Student: A tryptophan on a loop stands out at this site on the DUF192 domain-containing protein. How does our minibinder meet it?

The target sequence is: MKHAHLIHRGERRGVKVEVANTPFERMRGLLGRAGLDTDRALWLEACNAVHTFGMRFPIDVVFIDRRGCVLSVHYNVARARMLVCWRARSTLEMRAHAAQAWCIEVGDMLEWSASS

The starting binder is: MFPIKIVEKLANHDSPRVRSVAKEFLELYEAIENGEPEDEILKKFDSLYRKIDKFLDESDDEDEKKKLSLLRFFLRILYWWYTMN

Predicted structure:
Amino acid sequence: MKHAHLIHRGERRGVKVEVANTPFERMRGLLGRAGLDTDRALWLEACNAVHTFGMRFPIDVVFIDRRGCVLSVHYNVARARMLVCWRARSTLEMRAHAAQAWCIEVGDMLEWSASS
Amino acid sequence: MFPIKIVEKLANHDSPRVRSVAKEFLELYEAIENGEPEDEILKKFDSLYRKIDKFLDESDDEDEKKKLSLLRFFLRILYWWYTMN
Repeated sequence: MKHAHLIHRGERRGVKVEVANTPFERMRGLLGRAGLDTDRALWLEACNAVHTFGMRFPIDVVFIDRRGCVLSVHYNVARARMLVCWRARSTLEMRAHAAQAWCIEVGDMLEWSASS
Repeated sequence: MFPIKIVEKLANHDSPRVRSVAKEFLELYEAIENGEPEDEILKKFDSLYRKIDKFLDESDDEDEKKKLSLLRFFLRILYWWYTMN
């Protein structure tokens, strides 16, 4: 996966982002992981729906439009759920409660910047 | 349980792109049930996922885009089912 940093409201935050590039990375998501640190996130490009089947921990889900604008934030999503946001072009997945901890809100601008 | 009946319905959709993807999805589902080799199955997953992304980029029709997005999401669920079982 590509490694990047989260840009939130035009500012680099201390959130390290893994960007899913290949079809297999996008299909796998967080499956098989035991957890996710609060300062780490998964960014899924070309993603407007999320499932939590087989997940080992709850997550926060952020749906993001073509412009990088947060469309919705779903907190503490339990296992065996499905979420859809038809307007979304990307999805950010975080440890449960991390979206609140980093003050990510509807209407915010989110981007990622590749680590060099 | 995978909602294969929804995919079967989409294989008769008015859109040629939706039909093509849905039919290929059903072929993949059958290949998994028939126990075809894992490397061949994974190639089919990759190919179909890329096809859906390409069709979504090309489409200007909102209903077509919704159905293609649904098929892409279902493919992601099928991948979970295949790799975790």

Tutor: The binder's helix 4 passes that tryptophan, W86, and lies across the target's A49, V50, H51 and M82. Helix 3 covers a target helix bearing P23, F24, R26 and M27. Every structure and binding effect here comes from assessing computer-built interfaces, not from measurement.

Student: What happens with F45I, F73P and R76I in the binder?

Tutor: They are predicted to impair binding severely, leaving no reliable pose. F45 touches the target's M27, F73 covers its strands, and R76 makes backbone hydrogen bonds and a salt bridge to its E93. Isoleucine cannot replace those polar contacts, and proline probably disrupts helix 4, though the blame cannot be divided.

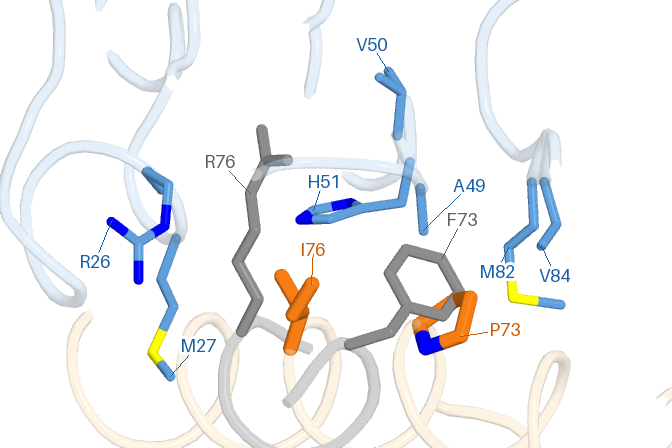
R76I and F73P near target R26, M27, A49, V50, H51 and M82, with old side chains gray, new ones orange and target residues blue. Dashes in these pictures mark polar contacts in a single prediction; the text counts only contacts that most of the models share.

Student: And L42F with R50M, both in helix 3?

Tutor: That mutant is expected to be a far weaker binder. In the starting design, L42 rests on the target's F24 and R50 on its P23. A larger ring might crowd F24, but the new placement is too uncertain to tell.

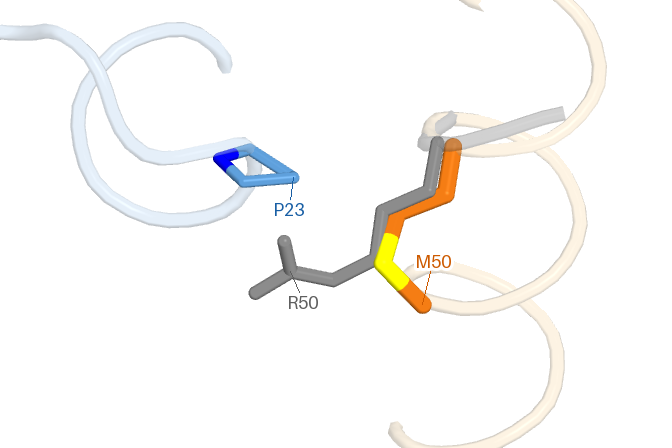
R50M beside target P23.

Student: How about D53K, S69T and L75Q?

Tutor: Together they are predicted to be very harmful, and no dependable pose emerges. D53 pairs with the target's R26, so lysine could turn attraction into repulsion. S69 hydrogen-bonds to the target's N48 beside W86, where a branched threonine may fit poorly. L75 only grazes the target's M27.

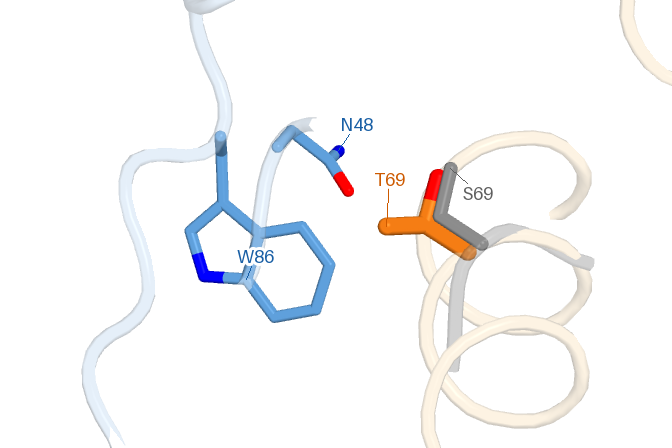
S69T near target N48 and W86, with the mutant overlaid on the earlier pose.

Student: What does F73L do alone?

Tutor: It is predicted to improve binding greatly, and this mutant becomes the template for further substitutions. Leucine covers the same target residues as phenylalanine: A49, V50, H51 and M82. Nearby, the binder's L70 reaches W86, I77 reaches M82 and R72 bonds to N48, although W80 loses a backbone hydrogen bond. The smaller side chain seems to let helix 4 settle better.

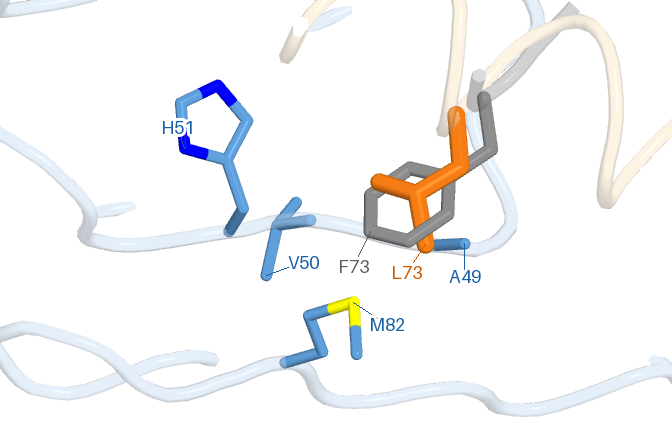
F73L against target A49, V50, H51 and M82.

Student: Suppose we add R50L, K66R and R72E.

Tutor: The mutant underperforms badly in silico, with no credible pose. The template's R50 touches the target's P23, K66 lies on W86, and R72 bonds to N48 and the backbone of A46. Glutamate cannot donate hydrogen bonds as arginine does, which may be part of the cost.

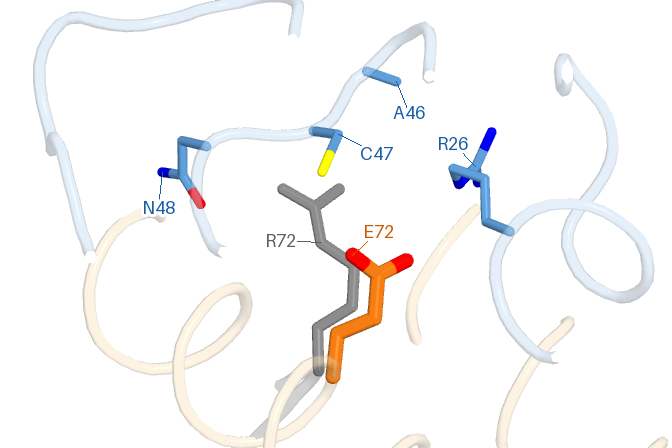
R72E near target R26, A46, C47 and N48.

Student: What about L73F and L75F?

Tutor: This pair is predicted to bind much more weakly, and its position on the target is unresolved. It reverses the helpful change over the target's strands and adds a ring where L75 just brushes the target's M27. The starting design docks with F73, so L75F may add trouble of its own.

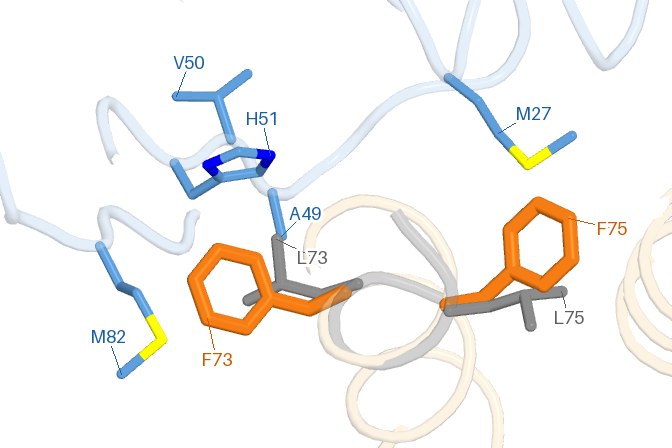
L73F and L75F near target M27, A49, V50, H51 and M82, superimposed on the earlier pose.

Student: How do R72Q and W80Y fare?

Tutor: They are predicted to impair binding, so the template stays. Q72 only skims the target's A46, C47 and N48, without arginine's hydrogen bonds, and the binder's L70 leaves W86. Y80 keeps tryptophan's contacts with the target's L31, H51, F53 and G54, so position 72 is the likelier cause.

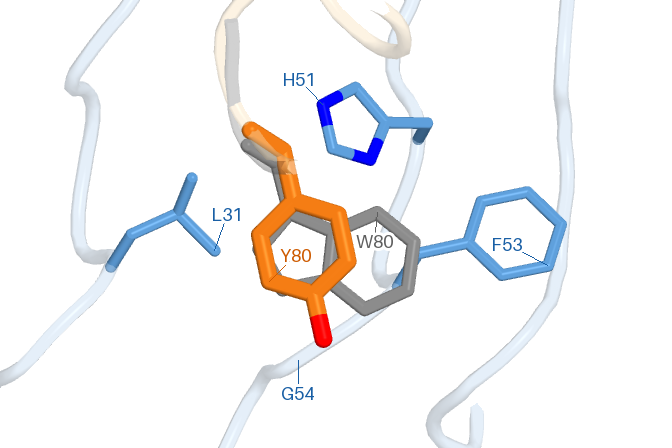
W80Y against target L31, H51, F53 and G54.

Student: And K65M with R76Q?

Tutor: That combination is predicted to be helpful and becomes the template. Position 65 has no lasting target contact before or after. Q76 stays on the target's M27 but gives up arginine's bonds to the backbone of R26 and A49, while the binder's L70 slips off W86. These losses do not explain a gain. Removing positive charge near the target's R26 might, but neither substitution is isolated.

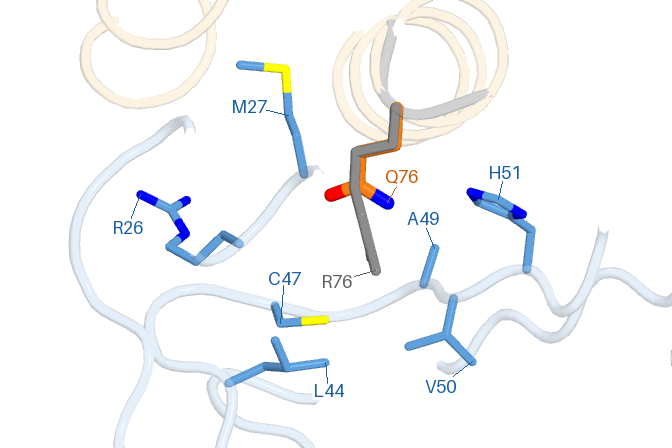
R76Q among target R26, M27, L44, C47, A49, V50 and H51.

Student: What comes of Y49F, R72L and W80V?

Tutor: A much weaker binder is expected, with no trustworthy pose. Y49, which lies on the target's P23, R26 and M27, loses its hydroxyl. Leucine cannot make R72's hydrogen bonds, and valine is probably too short to span the target's L31 and F53 as W80 does.

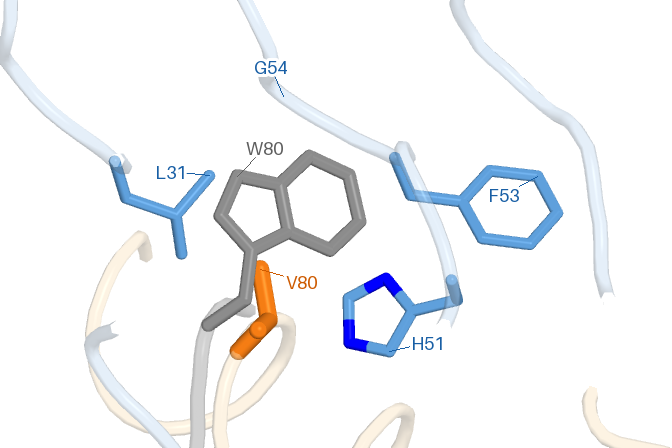
W80V near target L31, H51, F53 and G54.

Student: What if the binder takes E27R and W80Y?

Tutor: They are predicted to be harmless, with no real gain, and are not kept. Position 27, in helix 2, has no persistent target contact with either charge. Y80 again covers the target's L31, H51, F53 and G54, suggesting that either aromatic ring serves.

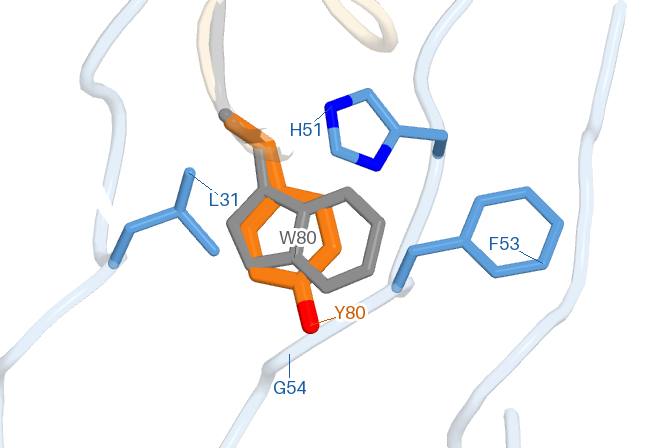
W80Y beside target L31, H51, F53 and G54.

Student: How about D53N, S69E and Q76R?

Tutor: These are predicted to impair binding heavily, and the pose becomes unreliable. N53 lacks the charge that pairs with the target's R26. Glutamate may be too large for serine's place by the target's N48 and W86, and R76 restores positive charge at the contact with M27. Any of them could contribute.

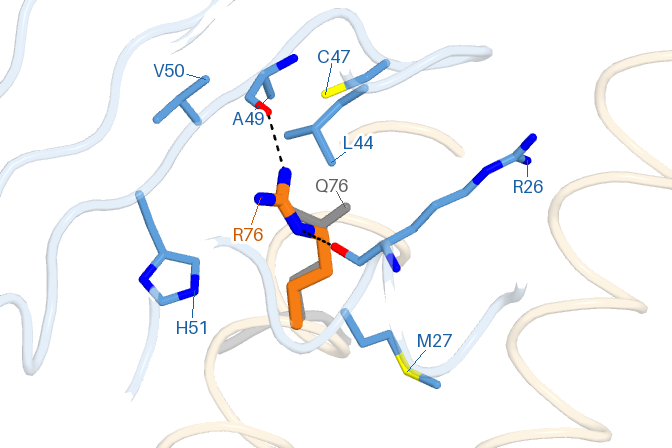
Q76R among target R26, M27, L44, C47, A49, V50 and H51.

Student: And Y49M, R50Y and R72F?

Tutor: That mutant underperforms the template in silico. M49 keeps tyrosine's partners, but Y50 lets go of the target's P23. F72 trades hydrogen bonds for packing on the target's C47 and A49. The binder's L73 loses V50 and H51, and Q76 loses M27. Elsewhere, D57 pairs with the target's R66, and E62 and M65 reach W86, apparently without making up the difference.

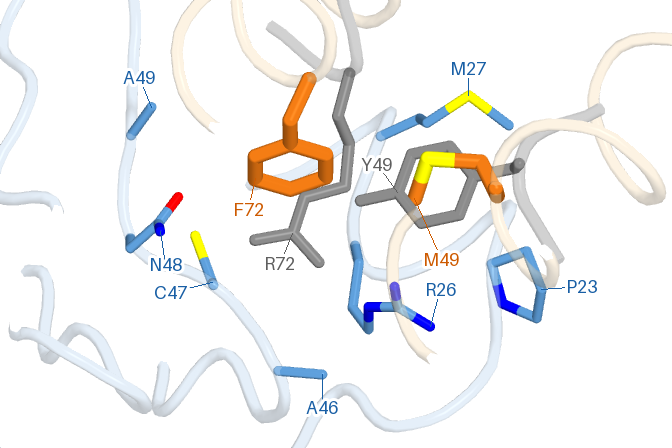
R72F and Y49M near target P23, R26, M27, A46, C47, N48 and A49.

Student: What do R50W and K66I do?

Tutor: They are predicted to be strongly harmful. Yet W50 still touches the target's P23 and I66 still touches W86, so the contacts offer no explanation. Both substitutions replace flexible, charged side chains with hydrophobic ones, which may suit these edge positions poorly.

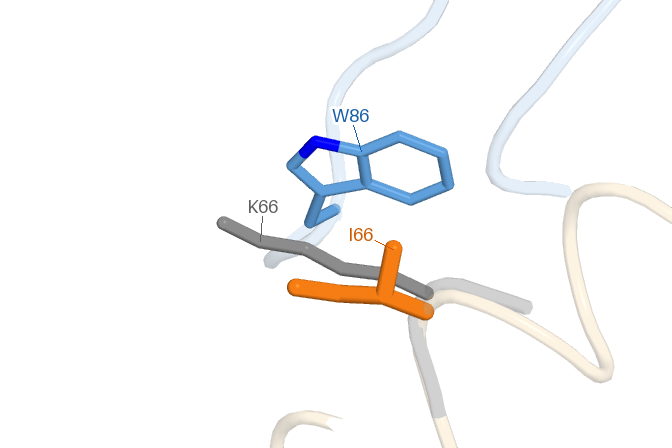
K66I beside target W86.

Student: What about R50Y with F74Y?

Tutor: The pair is expected to make a weaker binder. Y50 again loses the target's P23, while Y74 gains only a glancing touch on M82. The binder's D46 picks up P23 and L70 picks up W86, but W80 leaves H51. Arginine may fit position 50 better, though it is never replaced alone.

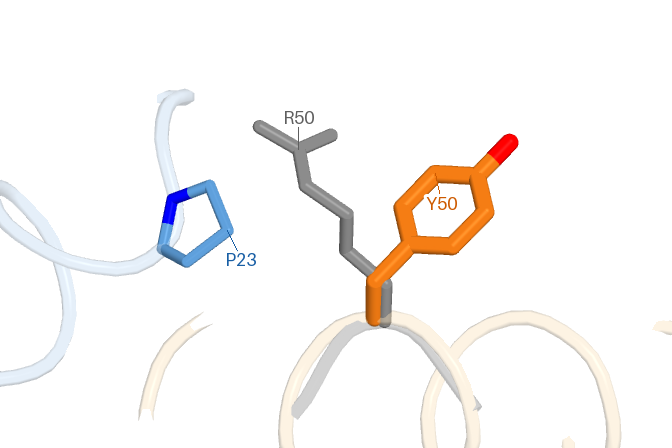
R50Y near target P23.

Student: How do D53V, R72Q and W80Y do together?

Tutor: This mutant is predicted to bind more tightly and becomes the template. V53 exchanges the salt bridge with the target's R26 for packing on A46. Q72 bonds to the backbone of N48 and removes a positive charge near R26, while Y80 keeps tryptophan's partners. The binder's Y49 gains a bond to the backbone of A46, and L56 and D57 engage the target's R89. In return, L73 leaves V50 and H51, and Y79 leaves R28.

R72Q with W80Y underperforms on the earlier template, so the difference may lie in V53, the intervening K65M and R76Q, or their combination.

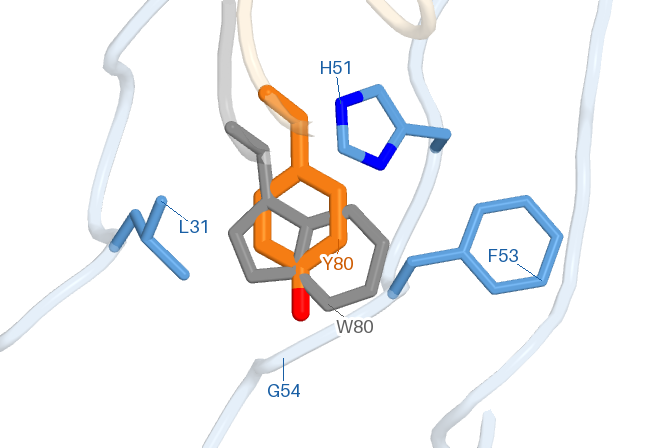
W80Y at target L31, H51, F53 and G54.

Student: And E38R with L56E?

Tutor: Binding is predicted to be essentially unchanged, so the template stands. Position 38 makes no stable target contact either way. E56 keeps the backbone bond to the target's R89 and adds one to N48. Q72 also gains a bond to N48, but S69 loses its own, so the changes may cancel.

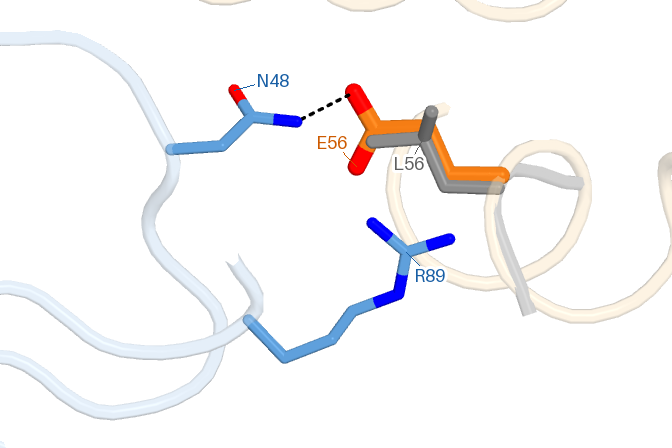
L56E near target N48 and R89.

Student: Which design comes out best overall?

Tutor: The one carrying D53V, K65M, R72Q, F73L, R76Q and W80Y. It is expected to be a far stronger binder than the start, and its interface is modelled with confidence.

Its sequence is: MFPIKIVEKLANHDSPRVRSVAKEFLELYEAIENGEPEDEILKKFDSLYRKIVKFLDESDDEDEMKKLSLLQLFLQILYYWYTMN

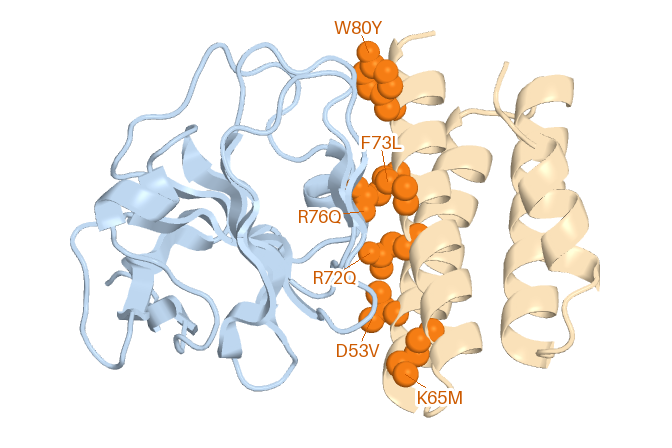
The final complex, with the target pale blue, the binder pale orange and side chains that differ from the start as orange spheres.

Student: So what does this target want from a binder?

Tutor: The predictions favor hydrophobic cover for both its helix and its strands. The binder's L42, F45, Y49 and Y79 cover the target's P23, F24 and M27. Leucine at 73, the one substitution isolated as a gain, sits on the target's A49, M82 and V84, with I77 alongside. Tyrosine or tryptophan at 80 spans the target's L31, H51, F53 and G54.

Around that core, the favored design has neutral glutamines at 72 and 76 bonding to the target's backbone, valine at 53 on its A46, and D57 paired with its R66 and R89. It keeps R50 on the target's P23, K66 on W86 and a small serine at 69 beside N48.

The predictions argue against phenylalanine at 73. More tentatively, since these substitutions come in groups, they disfavor proline there, valine at 80, hydrophobic replacements at 50 or 72, larger residues at 69, and added positive charge near the target's R26.